Client: This site mixes exposed hydrophobic side chains, many acidic groups and a strand edge with backbone hydrogen bonds to offer. How should a 72-residue minibinder meet all three? The target is the biotin carboxyl carrier protein of acetyl-CoA carboxylase from Eubacteriales.

Target sequence: MDIREAQSAASELLSQAKAQGATAVELHLGEFSFKAEFAPPVFAVPAAAAAPAPLAAPQPAPAAEEPAAPAIEGTPVPSPIVGTYYSSPSPEDEPFVTVGQEVKKGDVLCIVEAMKMLNEIQSPCDGKVARIYLQNGELVEYGQTVMVIQ

Starting binder: GRIYTFREFFREYRRRRLSPTARRAFRLFFRLRRLFRRFGRRAVAELDGNRAIFRVYDEDDNLVLYVRVRFQ

Co-folded model of the target and the binder:
């Protein structure tokens, strides 16, 4: 176990747990352990953190009018059931994956829900999300390709 | 406390059957998913009052990562 990996894990846990309102965290990873408590917030005015990140905007929608007879440039990921496609756990959450994102075999790519059943659609291989064909809340058919992994 | 796989926890979250604290625990569990995959293959969450415990196991079911979190 690399100590840098353990320190990186602790830092990420601390940041994410604090963002979710945690008051204490404890991590055990092999021989490494980490424990932190957050002070209850008193009235605190954070210094004006001017972080003007000039976001490159706007993003024009490229018109892809070419009829794709898709010579599939990667591994298509089909839905194993008919149901409703979900790109994220809820509208407020970040999506499971986005186009261009690196994934590993077994990573959850999306959820398809039918009746009382949920199906996690996992990546069949390591790669990068090349294309996502569906939007959150759309119906998907059995065998329909929801995305392609390169 | 009650132990959830990701699928079970997600189902309860989507159906709005989780307390406010449990919803925060799910969001944290979800946001840490990539971290968990760096160290193991399977993660579960246990809820106990205002605390959550995340356990991550490798492919041989050895516990490789343990996280305990307390919420307000």
């Amino acid at each position: 176990m690399d100590i840098r990996e353990a320190q990186s894990a602790a830092s990420e846990l601390l940041s994410q747990a604090k963002a979710q309102g945690a008051t204490a965290v404890e991590l055990h990873l092999g021989e490494f352990s980490f424990k932190a408590e957050f002070a209850p917030p008193v009235f605190a005015v954070p210094a004006a953190a001017a972080a003007p990140a000039p976001l490159a905007a706007p993003q024009p929608a490229p018109a892809a009018e070419e009829p794709a007879a898709p010579a599939i440039e990667g591994t298509p990921v089909p839905s194993p059931i008919v149901g409703t496609y979900y790109s994220s756990p809820s509208p407020e959450d970040e999506p499971f994956v986005t186009v261009g994102q690196e994934v590993k075999k077994g990573d959850v790519l999306c959820i398809v829900e039918a009746m009382k059943m949920l199906n996690e659609i996992q990546s069949p291989c390591d790669g990068k999300v090349a294309r996502i064909y569906l939007q959150n809340g759309e119906l998907v058919e059995y065998g329909q390709t929801v995305m392609v992994i390169q | 406390g009650r132990i959830y796989t990701f699928r079970e926890f997600f189902r309860e979250y989507r159906r709005r059957r989780l307390s406010p604290t449990a919803r925060r625990a799910f969001r944290l569990f979800f946001r840490l998913r990539r971290l968990f995959r760096r160290f193991g293959r399977r993660a579960v969450a246990e809820l106990d009052g205002n605390r959550a415990i995340f356990r991550v196991y490798d492919e041989d079911d050895n516990l490789v990562l343990y996280v305990r979190v307390r919420f307000q």

Consultant: Every structure and binding effect here is computed, not measured. The binder begins with two helices against the target and its third strand paired with the target's strand edge. Each mutant is compared with the incumbent, the best binder so far.

Client: What happens to affinity when F6W is introduced into the binder?

Consultant: Predicted affinity holds steady. F6 touches target F96 and E120, while tryptophan leaves F96 and hydrogen-bonds to E120, apparently an even trade. The start remains the incumbent.

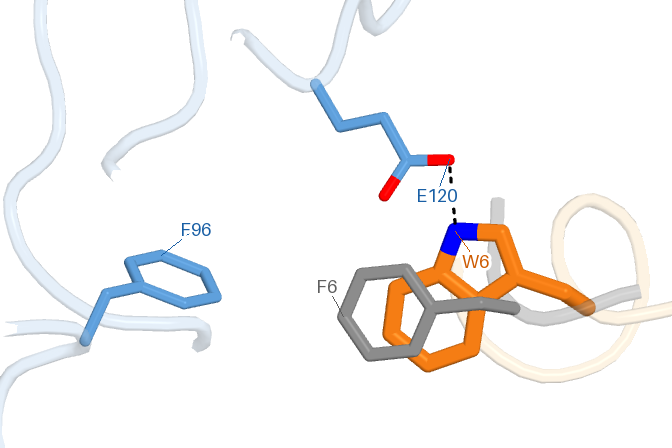
F6W near target F96 and E120, with the old side chain gray, the new one orange and target residues blue. Each close-up shows one of several predicted models, with close polar atoms joined by dashes; only those that persist from model to model count as bonds in the text.

Client: Determine whether binding rises after L28N+R33L.

Consultant: No, predicted binding falls sharply, and the mutant is dropped. L28 lies against target Q16, A17 and Q20, while R33 pairs with target E94 and hydrogen-bonds to nearby backbone. The mutant has no reliable pose, so losing either the nonpolar surface or the charge could be responsible.

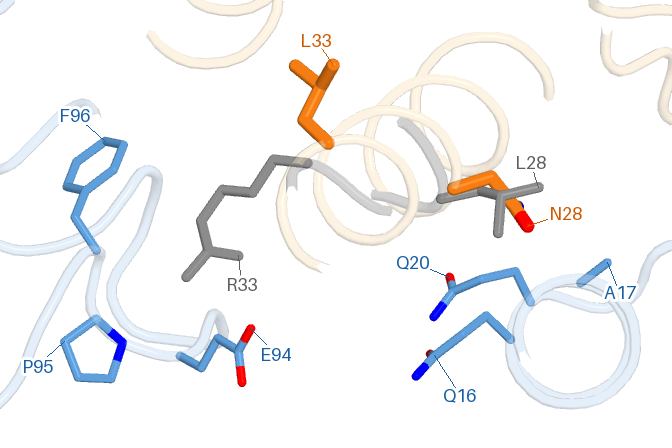
L28N+R33L laid onto the earlier pose, near target Q16, Q20 and E94.

Client: Is the R37Q mutant a poorer binder than the incumbent?

Consultant: No, it is predicted to be equivalent, so the incumbent stays. The salt bridge to target D107 disappears, and glutamine only grazes target E92. The pose shifts and the first helix trades contacts, which may compensate.

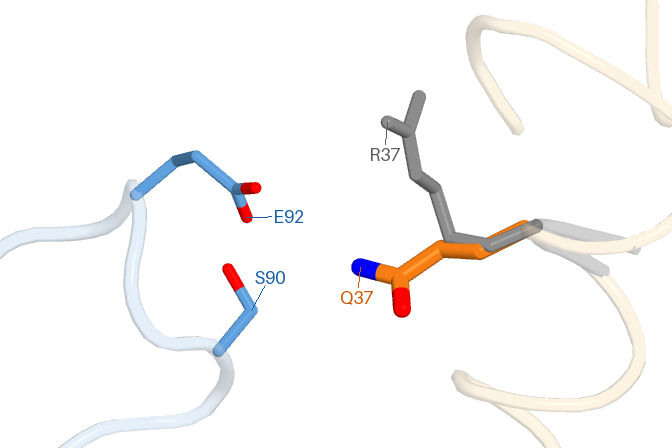
R37Q near target S90 and E92, with the old binder laid onto the new pose.

Client: What does R34F+F39M do to affinity?

Consultant: Modelled affinity falls, and neither substitution is kept. R34 reaches target Q101 and the backbone of E102, whereas phenylalanine, with no side-chain donor, finds no stable partner. M39 retains target L29 but loses A9. The pose also moves, leaving the cause uncertain.

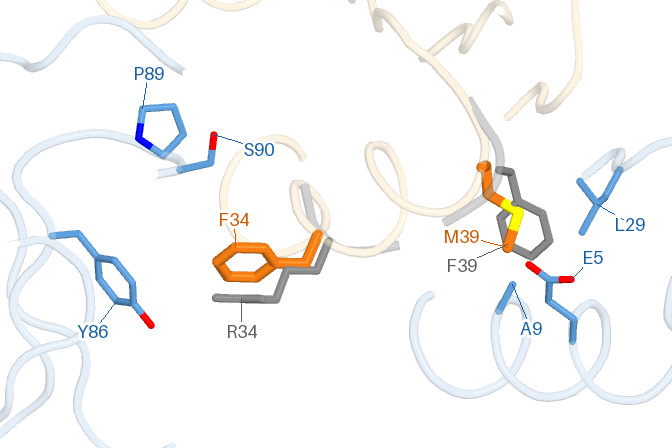
R34F+F39M near target A9, L29 and Y86, with the old binder laid onto the new pose.

Client: Does binding rise after F10I+F39L?

Consultant: No, it stays flat in the prediction, and the incumbent stands. Position 10 exchanges target P89, I111 and L118 for F96, while L39 keeps target L29 and trades A9 for M1. One set of nonpolar contacts seems to substitute for another.

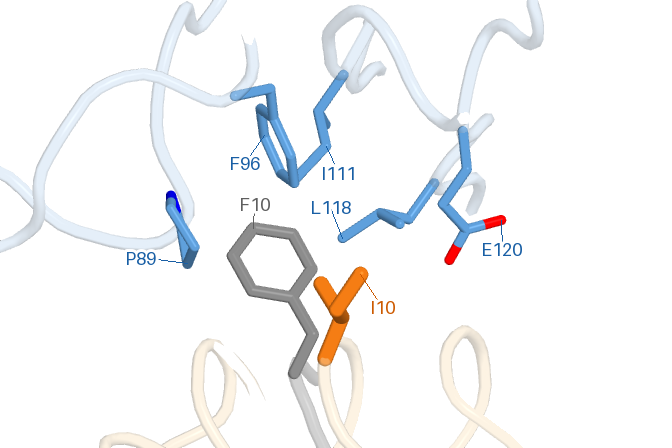
F10I near target P89, F96, I111 and L118.

Client: Is R31N+V69M a poorer binder?

Consultant: Yes, it is predicted to be poorer and is set aside. R31 rests on target Q16, while asparagine hydrogen-bonds to Q16 and the K116 backbone. M69 keeps target V25 but loses A22. The new hydrogen bonds may not repay lost packing, though the substitutions cannot be separated.

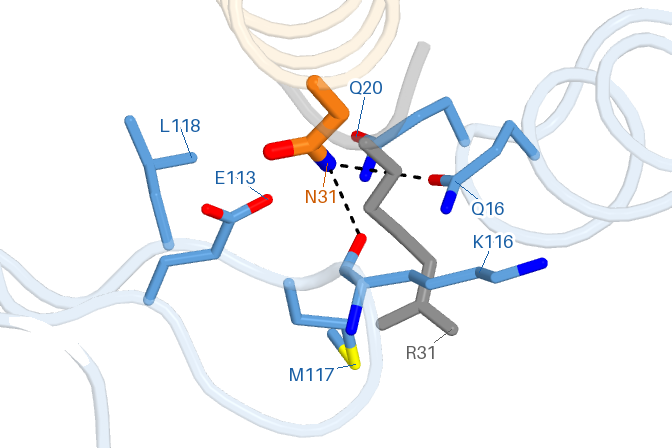
R31N near target Q16, Q20 and K116.

Client: What happens to affinity with R7K?

Consultant: Computed affinity holds steady. Arginine only brushes target L118 and E120, and lysine settles against E120. Keeping the charge at a marginal contact seems to change little, and the start is still the incumbent.

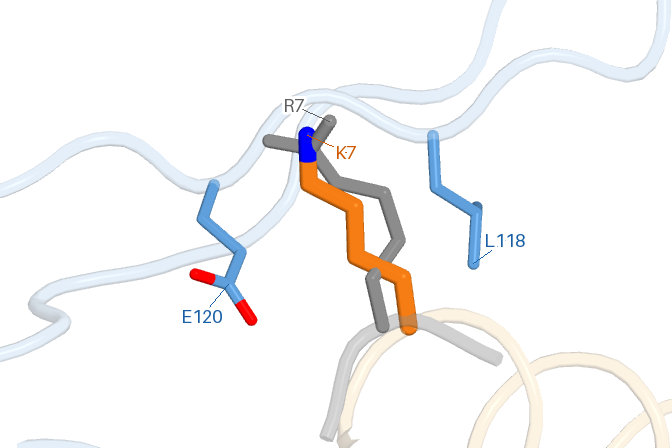
R7K near target L118 and E120.

Client: Determine whether binding rises after F10M+R24Q.

Consultant: Yes, predicted binding rises, making this the incumbent. Position 10 moves from target P89, I111 and L118 to P95 and F96. Q24 hydrogen-bonds to the backbone of target Q20, which arginine hardly reached. The pose shifts, bringing binder R7 into a salt bridge with target E94 and binder Y13 onto target F96. Flexible methionine may ease that rearrangement, but the credit belongs to the pair.

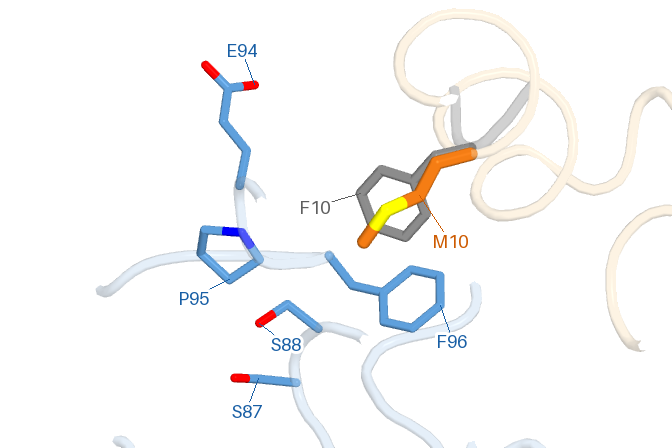
F10M near target E94, P95 and F96, with the old binder laid onto the new pose.

Client: Is F30Q+L32M poorer than that incumbent?

Consultant: Yes, far poorer by prediction, so it is discarded. F30 sits among target S88, P89, F96 and I111. Glutamine keeps only P89 and hydrogen-bonds to the target's E94 backbone, and the pose shifts. M32 preserves leucine's contacts with target L13 and Q16, so I suspect the loss of the ring from a hydrophobic patch.

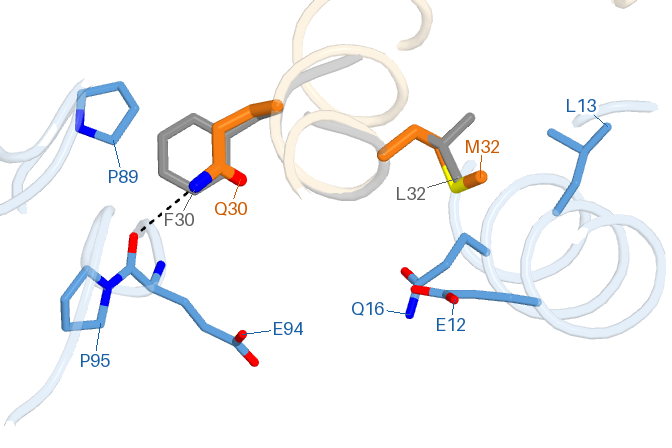
F30Q+L32M near target L13, Q16 and P89, with the old binder laid onto the new pose.

Client: How does affinity respond to R14N+R23Q+L28W+R38K?

Consultant: Predicted affinity falls steeply, and the incumbent stays. The three arginines form salt bridges with target D107, E120 and E12, respectively, and all are lost. W28 covers more of the target helix, but the pose shifts and binder M10 leaves target P95 and F96. Lost charge pairing and added bulk are both plausible causes.

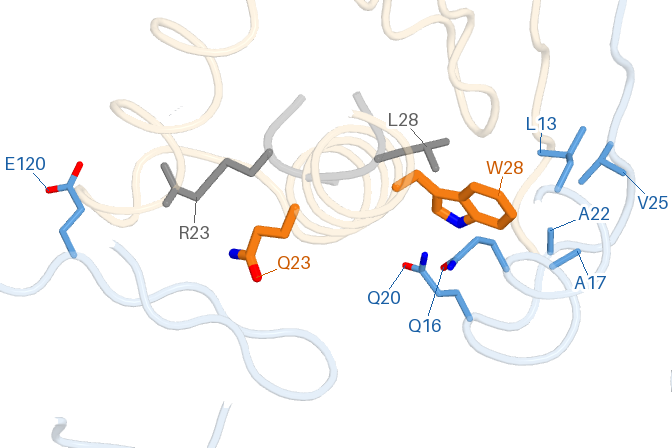
L28W and R23Q near target L13, Q16, Q20 and E120.

Client: Does binding rise after M10F+L65A?

Consultant: No, it is expected to fall, and both are rejected. F10 keeps target F96 but exchanges P95 for P89, and binder Y13 loses target F96. A65 still touches target L29 but no longer L27, probably being too short. Either change could account for the decline.

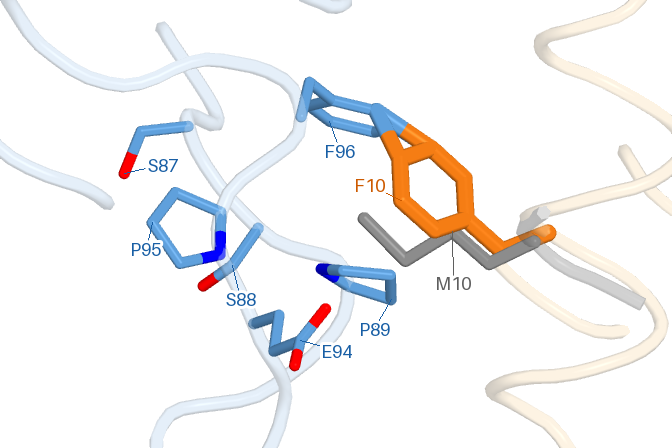
M10F near target P89, P95 and F96.

Client: Is F6I+R7K+Q24L+R68A a poorer binder?

Consultant: Yes, the prediction is poorer, so nothing carries forward. Position 6 moves from target P89 to D93, and K7 preserves the salt bridge with target E94. L24 touches target Q20 but cannot make glutamine's hydrogen bond. A68 keeps backbone pairing with target E26 while losing the salt bridge. Those polar losses may add up.

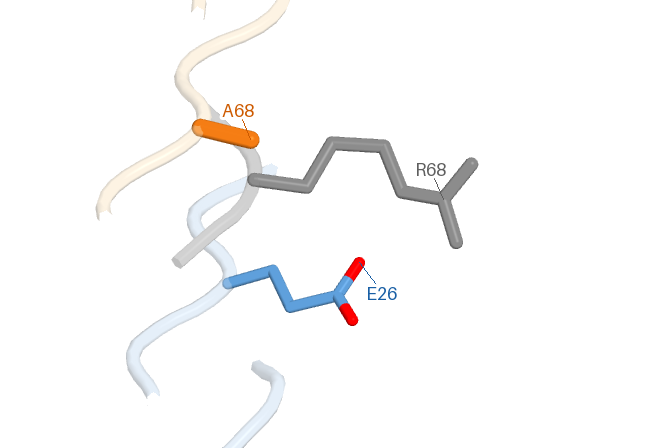
R68A beside target E26.

Client: What happens to affinity with R38L+Y66N+R70Y+F71K?

Consultant: Modelled affinity drops sharply, leaving the incumbent in place. N66 and Y70 maintain backbone pairing with target H28, T23 and A24, though the side-chain hydrogen bond at 70 moves from target T23 to E26. L38 loses the salt bridge to target E12, and K71 only skims target G21 and A22, where phenylalanine rested. Strand pairing alone appears insufficient.

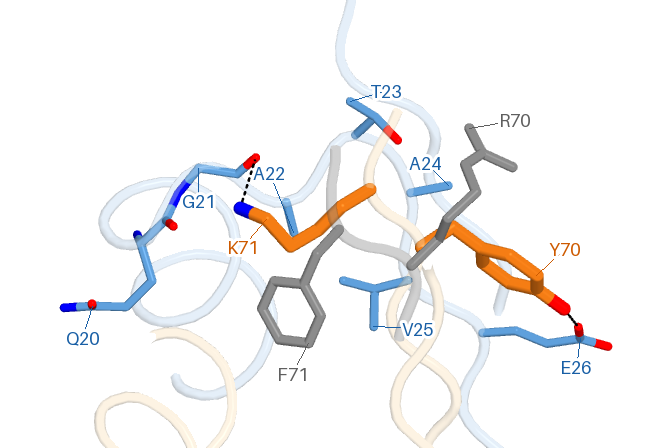
R70Y and F71K near target A22, T23, A24 and E26.

Client: Determine whether binding rises after R27L.

Consultant: Yes, it is predicted to rise, and this becomes the incumbent. Leucine gives up a salt bridge with target E120, keeps L118 and adds Q20. Binder R31 gains a hydrogen bond to target Q20, and binder R37 pairs with target E92. A compact nonpolar side chain seems to suit this spot better than a long charged one.

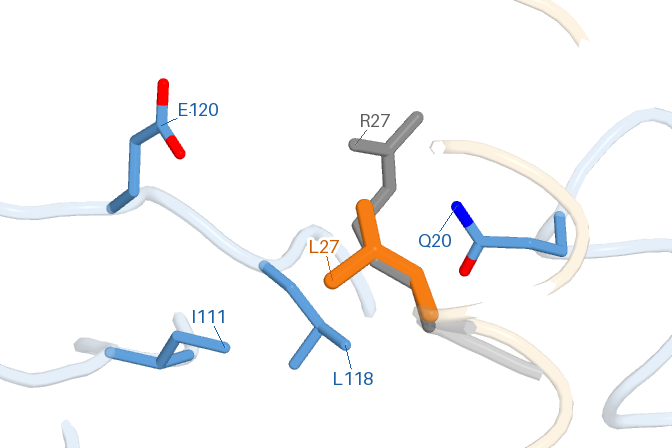
R27L near target Q20, L118 and E120.

Client: Is F71E a poorer binder?

Consultant: Yes, much poorer in the model, and it is dropped. F71 lies on target A22, while glutamate makes no lasting contact. Binder L32 and L35 also lose target Q16 and A9. The ring may anchor this end of the strand, a job ill suited to a charged group.

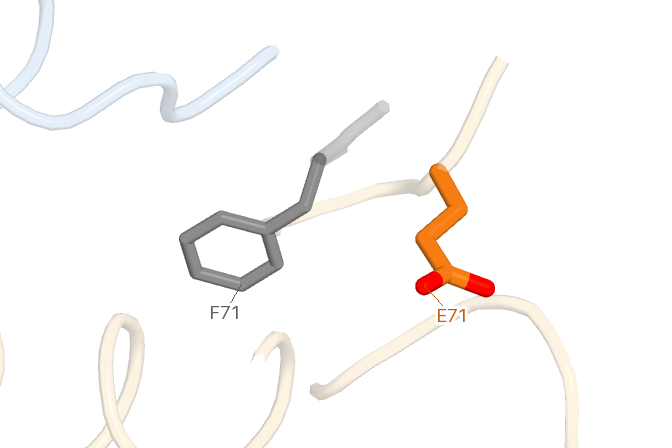
F71E with the old binder laid onto the new pose, and no target residue close enough to draw.

Client: What does R14A do to affinity?

Consultant: Predicted affinity falls, so R14 stays. Alanine retains the backbone hydrogen bond with target V108, but loses the D107 salt bridge and both packing and hydrogen bonding with target F96. Arginine's length and charge both appear useful here.

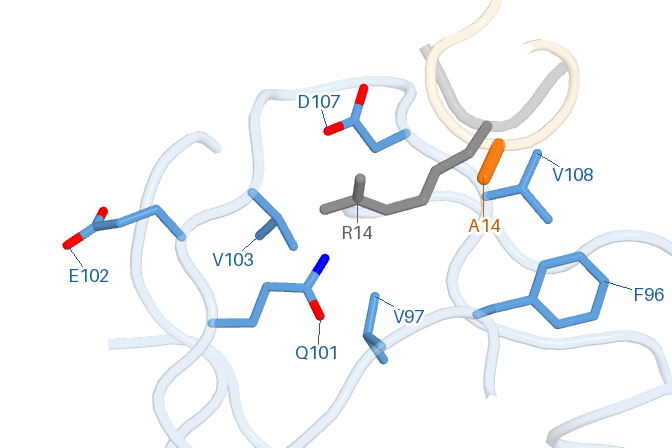
R14A near target F96, D107 and V108.

Client: Does binding rise after L27E+R31Y+L35W+R70Y?

Consultant: No, predicted binding falls heavily, and the incumbent stands. In the incumbent, L27 touches target L118, R31 hydrogen-bonds to target Q16, Q20 and K116, L35 meets target A9 and E12, and R70 hydrogen-bonds to target T23. The mutant has no dependable pose, so a misplaced acid and crowding by rings are only guesses.

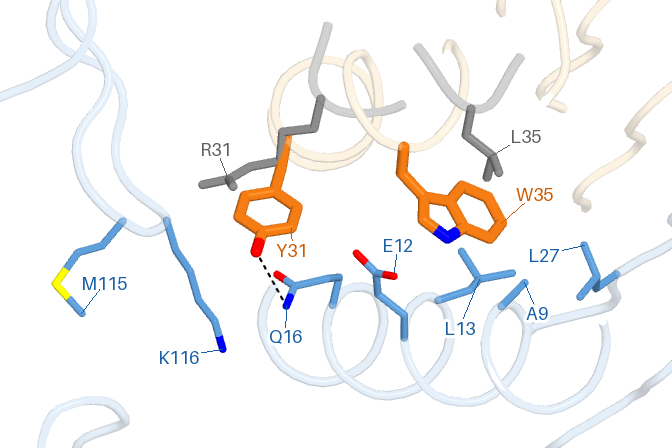
R31Y and L35W near target A9, E12, Q16 and K116.

Client: Is F54Y+L65M+V69I+Q72N a poorer binder?

Consultant: No, it is predicted to be better and becomes the incumbent. M65 keeps target L27 and L29, and I69 keeps target A22 and V25. Position 54 has no stable target contact either way, and N72 loosens the contact with target T23. A snugger nonpolar fit is possible, but the contacts do not explain the gain.

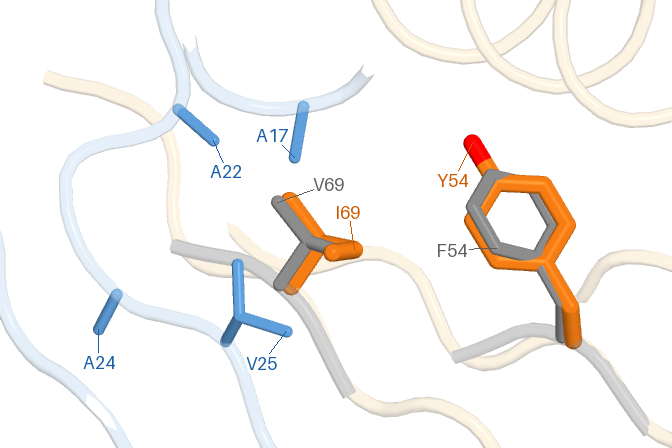
V69I and F54Y, with target A17, A22, A24 and V25.

Client: Which design is best overall?

Consultant: That last mutant, carrying F10M+R24Q+R27L+F54Y+L65M+V69I+Q72N. It is predicted to bind far better than the start, with a confidently modelled interface.

Final binder: GRIYTFREFMREYRRRRLSPTARQAFLLFFRLRRLFRRFGRRAVAELDGNRAIYRVYDEDDNLVMYVRIRFN

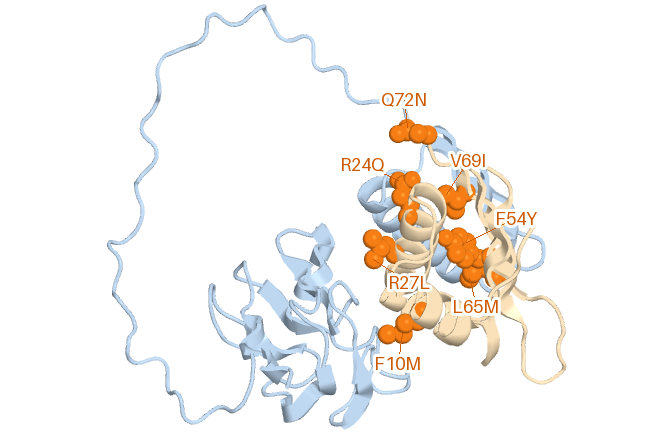
The final complex, with the target pale blue, the binder pale orange and side chains that differ from the start as orange spheres.

Client: What does this target want from a binder?

Consultant: The predictions favor nonpolar packing bordered by well-placed polar groups. Binder M10, Y13, F26 and F30 gather around target F96, while binder L28, L32, L35 and F39 follow the target helix. Binder positions 66, 68 and 70 pair with the target strand through backbone, with medium-sized hydrophobic side chains at 65 and 69 alongside.

Single substitutions give the firmest evidence, favoring leucine at 27 beside target L118, arginine at 14 reaching target D107, and phenylalanine at 71 on target A22. Support for M10, Q24, F30 and the hydrogen-bonding R31 comes from combined changes and is less certain. Positions 6, 7 and 37 tolerate substitution in the starting design, though their contacts later change.

The predictions argue against shortening R14 and placing an acid at 71, and more tentatively against polar residues at 28 and 30 or removing several salt bridges together. They favor charge only where it fits, since exchanging the salt bridge at 27 for nonpolar packing improves modelled binding.